Mutating a minibinder against a glyoxalase superfamily protein

The target is a Glyoxalase/Bleomycin resistance/Dioxygenase superfamily protein.

Target sequence: MSAKKNNFAIVSIAPILVRRCHKQAGNRPYPTRPPNLPSSRQGIAMSDQPKIFVNLAVKNLDRAVAFYTQLGYTFNAKFTDENATCMIVGENIFVMLLVEPFFQSFTKKSICDTSKSVEALLGLLAESREKVDELVEKAIAAGAVIPKEPTDYGFMYQRSYEDLDGHTWEVFYMDPNAEPHAAQQ

Starting binder sequence: SALPFLVRMAVPMMLTGAPGEPEEIAKKIREAGDKLKEAAANGESPDTLKKLLAELREAAKGAQTPKMKKKAAKSIKTLQEEIEEEEQ

Every complex described here is a computed model, and every binding outcome is a prediction drawn from those models rather than a measurement.

Design 1. The first mutations are K74→V/T78→H, in helix 4 of the binder. K74 hydrogen bonds to the backbone of target A77 and T80 and leans on target K78, while binder T78 rests against target F79. Predicted binding, given this pair, drops sharply from that of the starting design. No reliable bound arrangement emerges. Valine cannot make lysine's hydrogen bonds and histidine may fit poorly beside F79, so either could be responsible. The starting design remains the current lead.

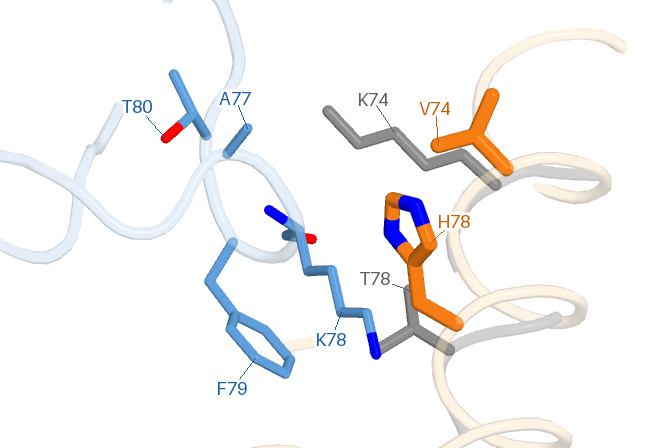
Binder K74→V/T78→H beside target A77, K78, F79 and T80, with old side chains in gray, new ones in orange and target residues in blue. Here and below, any dashes link polar atoms that lie close in one sampled model; the text follows the consensus of the predictions, so the two can differ.

Design 2. A2→K changes a small residue at the start of binder helix 1 that touches target F53. The mutation is predicted to render the binder far less potent at binding than the current lead. Its placement becomes uncertain, perhaps because a long, charged side chain suits this spot on an aromatic ring less well than a methyl group does.

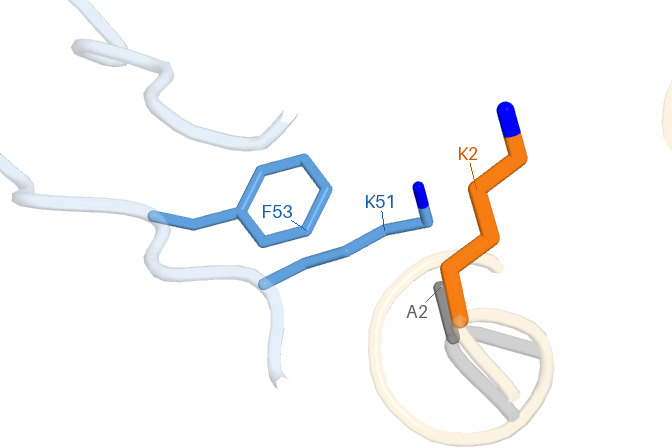
Binder A2→K with target K51 and F53.

Design 3. P12→Q/K71→Y/E81→R spans helices 1 and 4. Binder P12 sits against target F102 and F106, K71 forms salt bridges with target D81 and E82, and binder E81 pairs with target K78. What the trio does to modelled binding is weaken it greatly. There is no dependable complex to inspect, but losing the charge at 71 and reversing it at 81 plausibly spoils the electrostatic match. The glutamine's part cannot be separated out.

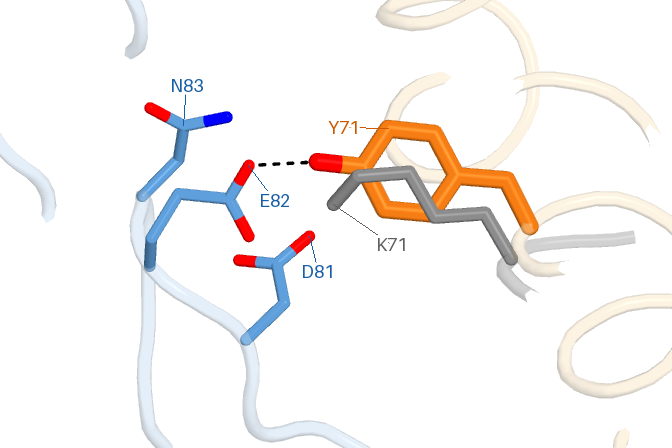
Binder K71→Y with target D81, E82 and N83.

Design 4. In L3→F/T16→N, binder L3 has no lasting contact with the target, whereas T16 hydrogen bonds to target N83 and touches F102. If you make these mutations, expected binding goes down steeply, and the binder finds no clear position. Asparagine can still hydrogen bond, but its different shape and lack of a methyl group may matter here, as may the added bulk at position 3.

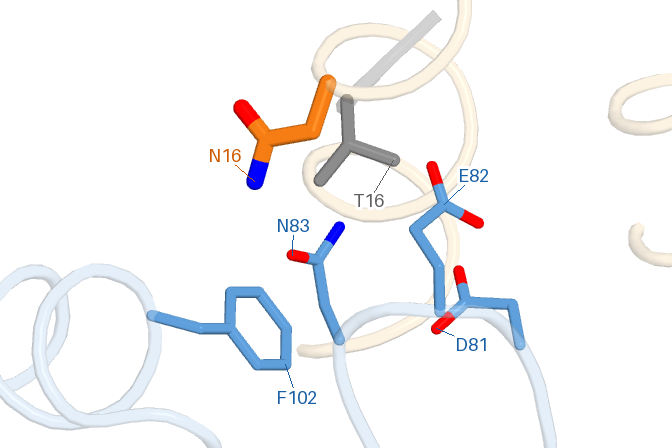
Binder T16→N, laid onto the earlier design's pose, with target D81, E82, N83 and F102.

Design 5. Next comes F5→W/R8→K/K71→L. Binder F5 nestles against target F53 and M96, R8 grazes target F106, and K71 pairs with the target's acidic D81 and E82. With these changes, computed binding falls a long way. The resulting complex is too uncertain to read. Tryptophan may be too large for the phenylalanine's place, and leucine cannot form salt bridges, though neither is tested alone.

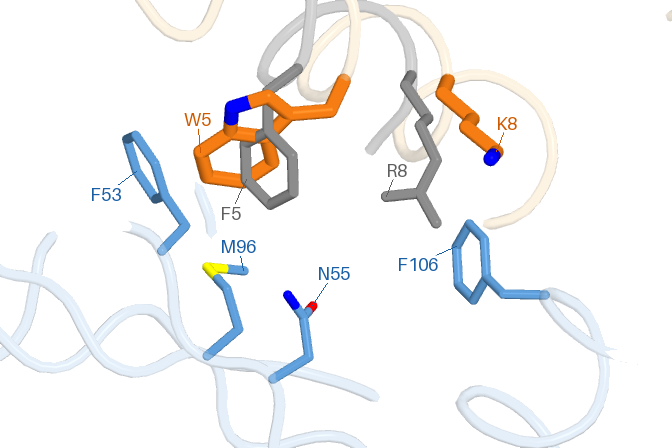
Binder F5→W/R8→K, overlaid on the earlier pose, with target F53, N55, M96 and F106.

Design 6. L6→N/R8→K alters binder L6, which lies against target F53 and F79, along with R8 at the fringe of target F106. The prediction makes this a much weaker binder than the current lead, with no settled way of docking. A likely cause is the polar asparagine, which offers those aromatic rings little of leucine's greasy surface.

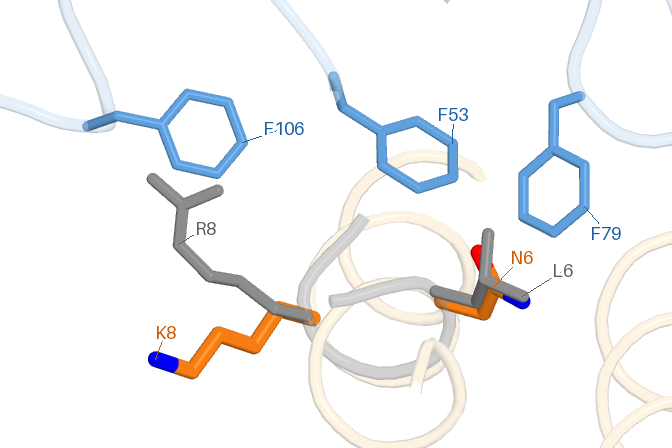
Binder L6→N/R8→K, overlaid on the earlier pose, with target F53, F79 and F106.

Design 7. E82→D shortens a glutamate in binder helix 4 that only brushes target K78 and F79. Its predicted effect is to weaken binding severely, leaving the binder without a trustworthy placement. Aspartate keeps the charge but has less reach and is less comfortable in a helix, which might contribute. The faint original contacts do not explain so large a loss.

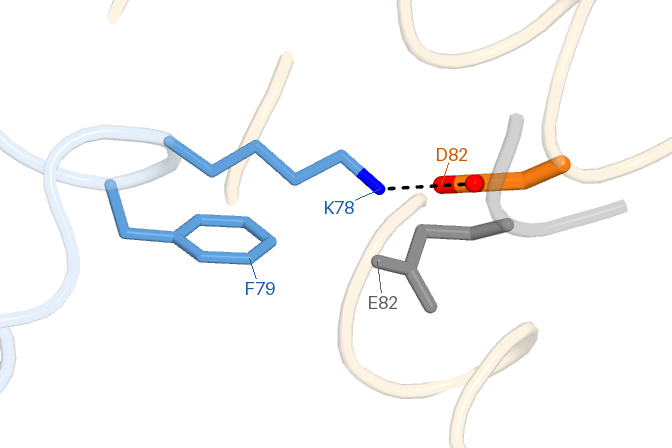
Binder E82→D with target K78 and F79.

Design 8. R8→K/A18→L changes two residues of binder helix 1. R8 skims target F106, and A18 makes no consistent contact. If you make this pair, predicted binding goes up. K8 now settles against F106, possibly laying its hydrocarbon stem along the ring, while L18 still has no steady partner on the target. Either mutation could supply the gain. The result also suggests that the companions of R8→K drove the losses in designs 5 and 6. This design becomes the current lead, and both mutations carry forward.

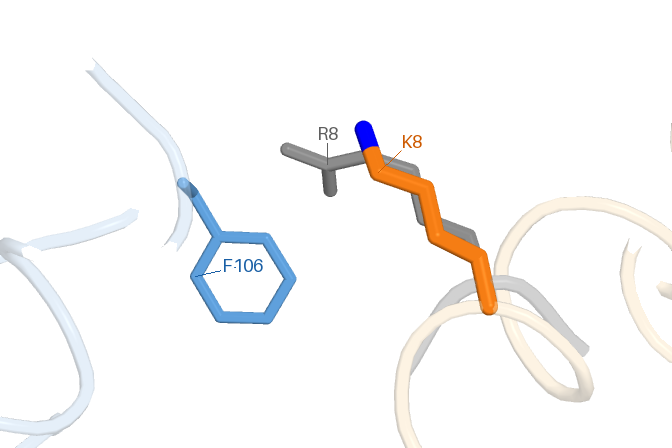
Binder R8→K with target F106.

Design 9. M13→E replaces a binder methionine that nestles among target F79, T80, D81, A84 and F102. Given this mutation, modelled binding drops far below that of the current lead, and no convincing complex forms. Glutamate would probably bury a negative charge among aromatic rings and next to the acidic D81, where flexible, uncharged methionine fits easily.

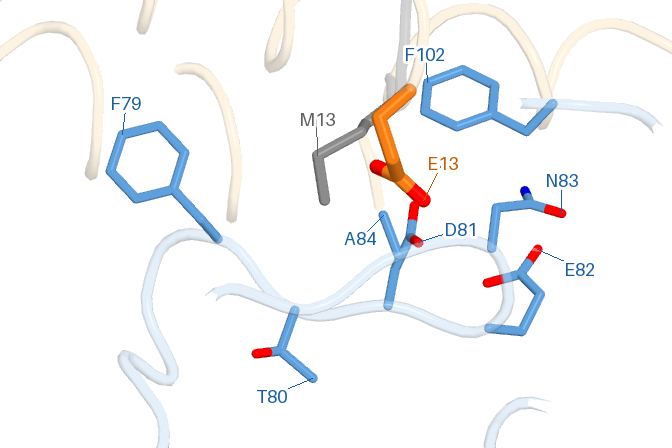
Binder M13→E, overlaid on the earlier pose, with target residues including F79, T80, D81, A84 and F102.

Design 10. E82→Y returns to binder E82, which in the current lead rests against target F79. The swap is expected to leave the binder less potent at binding. Tyrosine also touches F79, and binder M9 picks up a contact with the same ring, so the contacts do not readily explain the decline. Removing a negative charge near target K78 is one possible cost.

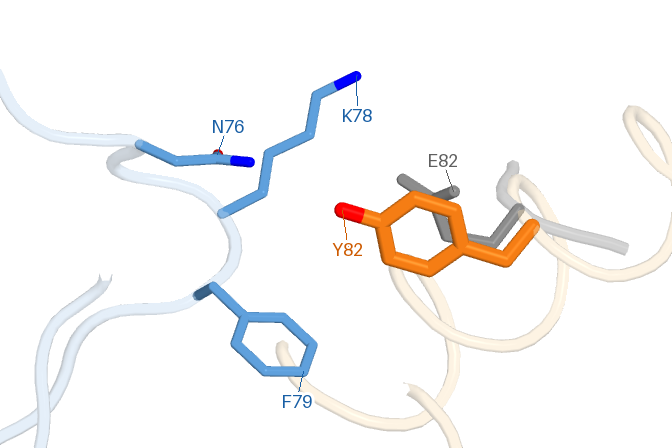
Binder E82→Y with target N76, K78 and F79.

Design 11. P12→L changes the proline in binder helix 1 that lies against target F102 and F106. What this does to predicted binding is strengthen it. Leucine touches the same rings, while binder M9 gains contact with target F79 and loses one with L98. Proline lacks the backbone NH used in helical hydrogen bonding, so replacing it may let the helix sit more naturally on the target. L12 joins K8 and L18 in the current lead.

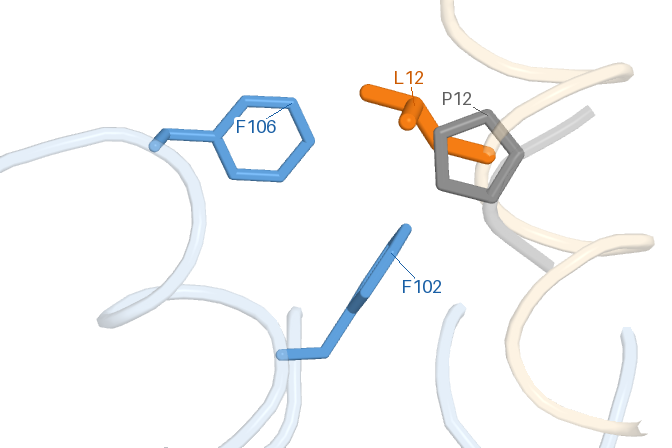
Binder P12→L with target F102 and F106.

Design 12. D47→E lengthens an acidic residue in binder helix 3 that has no regular contact with the target. If you make it, computed binding stays about where it was. The glutamate does not engage the target either, so a conservative change here probably has little to act on. The current lead keeps D47.

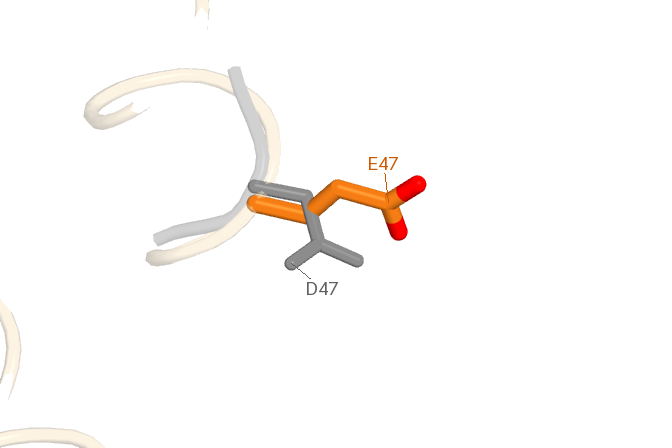
Binder D47→E, with no target residue close enough to be drawn.

Design 13. L6→D/K71→R/E82→D involves both contacting helices. Binder L6 touches target F53 and F79, and K71 pairs with target D81 and E82. The binder's own E82 by now forms a salt bridge with target K78 as well as touching F79. Given all three mutations, predicted binding plunges, and the binder's position is left unresolved. A charge at the hydrophobic position 6 is a likely culprit, and E82→D already fares badly alone in design 7. That leaves little to conclude about arginine at 71.

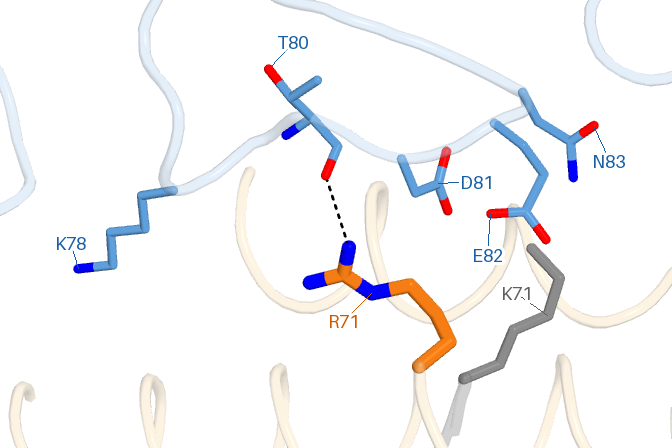
Binder K71→R with target K78, T80, D81, E82 and N83.

Design 14. In L12→Y/T78→I/E82→Y, binder L12 starts out against target F102 and F106. Binder T78 hydrogen bonds to the backbone of target K78 and touches both K78 and F79, while binder E82 pairs with that lysine and also meets F79. The combination is predicted to make the binder far less potent at binding than the current lead. All three new side chains keep the nonpolar contacts, but the hydrogen bond and salt bridge vanish, and binder M13 loses touch with target A84. The missing polar links probably matter, though tyrosine's bulk at 12 may contribute.

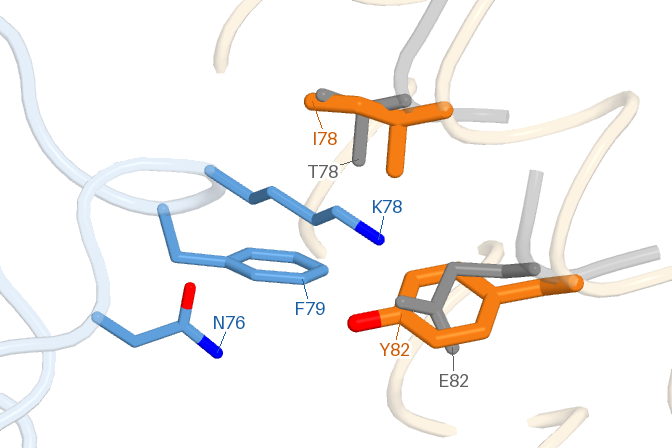
Binder T78→I/E82→Y with target N76, K78 and F79.

Design 15. A2→I/E82→Y enlarges the binder alanine next to target F53 and replaces the glutamate that engages target K78 and F79. What the pair does to expected binding is weaken it greatly. I2 reaches target K51 as well as F53, and Y82 stays against F79, but the salt bridge from position 82 is gone, as is binder T78's hydrogen bond to the target K78 backbone. Extra nonpolar contact seems not to repay those losses, and the larger residue at 2 may itself be unwelcome.

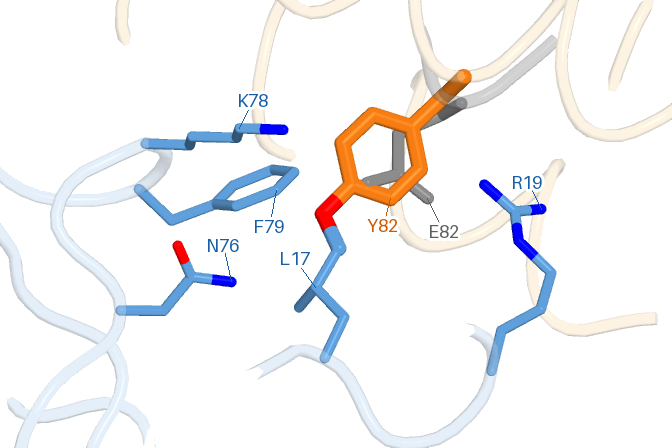
Binder E82→Y with target L17, R19, N76, K78 and F79.

Design 16. L12→N/I25→T/G62→A changes binder L12, which lies against target F102 and F106, plus I25 in helix 2 and G62 in helix 3, neither in steady contact with the target. If you make these mutations, modelled binding goes up. N12 keeps the contacts with both rings, and T25 and A62 remain outside the interface. Position 12 apparently need not be hydrophobic. Alanine in place of glycine might also steady helix 3, but the contacts do not explain the gain and no single mutation can claim it. All three enter the current lead.

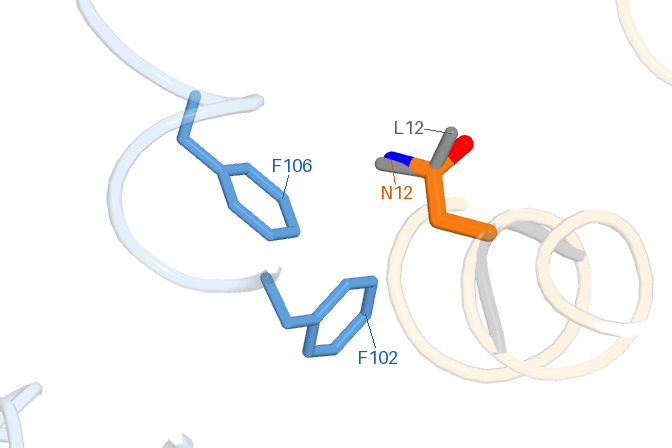
Binder L12→N with target F102 and F106.

Design 17. A10→L/K71→Y/E81→N alters binder A10, which only just reaches target F79, together with K71, paired with target D81 and E82, and binder E81, paired with target K78. Predicted binding, given these changes, drops sharply. The binder shifts on the target. L10 now presses on F79 and Y71 touches and hydrogen bonds to target E82, but the salt bridges from 71 and 81 disappear, with N81 holding no steady contact. Binder M9 loses target F79, M13 loses target A84, and T78 trades its hydrogen bond to target K78 for simple packing. Lost charge pairing, perhaps with crowding from L10, probably outweighs the new contacts.

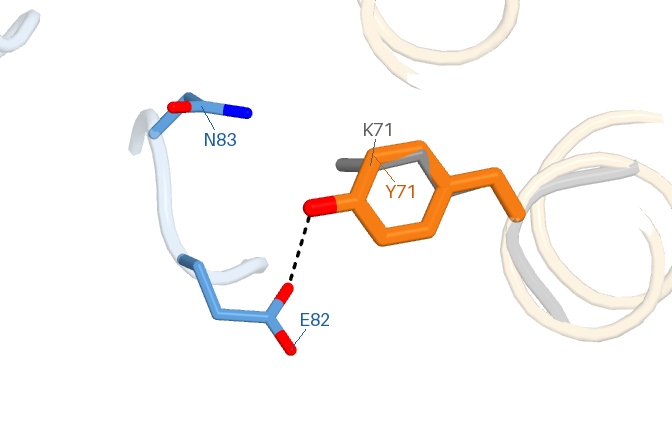
Binder K71→Y, with the old binder laid onto the new pose, beside target E82 and N83.

The best design overall is design 16, which carries R8→K/P12→N/A18→L/I25→T/G62→A relative to the start. It is predicted to bind far better than the starting binder, and its interface is modelled with confidence.

Final binder sequence: SALPFLVKMAVNMMLTGLPGEPEETAKKIREAGDKLKEAAANGESPDTLKKLLAELREAAKAAQTPKMKKKAAKSIKTLQEEIEEEEQ

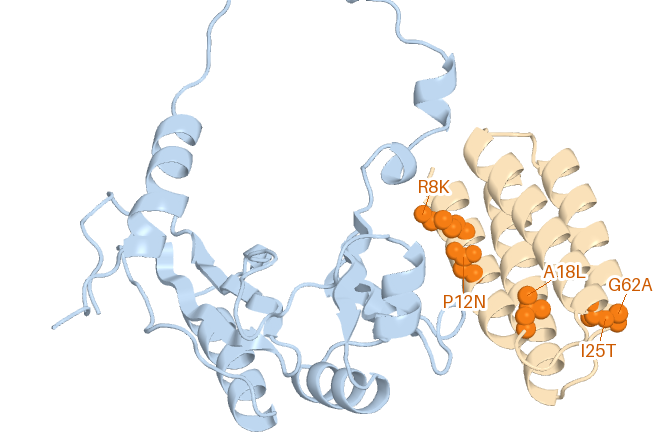
The whole final complex, with the target in pale blue, the binder in pale orange and the side chains that differ from the start as orange spheres.

So what does this target want from a binder? The predictions favor a largely nonpolar face on helix 1, covering target F53, F79, M96, F102 and F106. That means a small alanine at binder position 2, hydrophobic F5 and L6, and flexible methionines at 9 and 13, with T16 hydrogen bonding to target N83. Near target F106, the favored designs have lysine at 8 and leucine or asparagine in place of proline at 12, although only the leucine's benefit is shown in isolation.

On helix 4, the predictions favor matched charges and hydrogen bonds. Binder K71 meets target D81 and E82, binder K74 and T78 bond to the backbone of the target loop running from A77 to T80, and binder glutamates at 81 and 82 pair with target K78.

The clearest things to avoid, each predicted to weaken binding by itself, are lysine at binder position 2, glutamate at 13, and aspartate or tyrosine at 82. The combined mutations also argue, less directly, against a polar residue at 6 and against trading the polar links of helix 4 for hydrophobic bulk.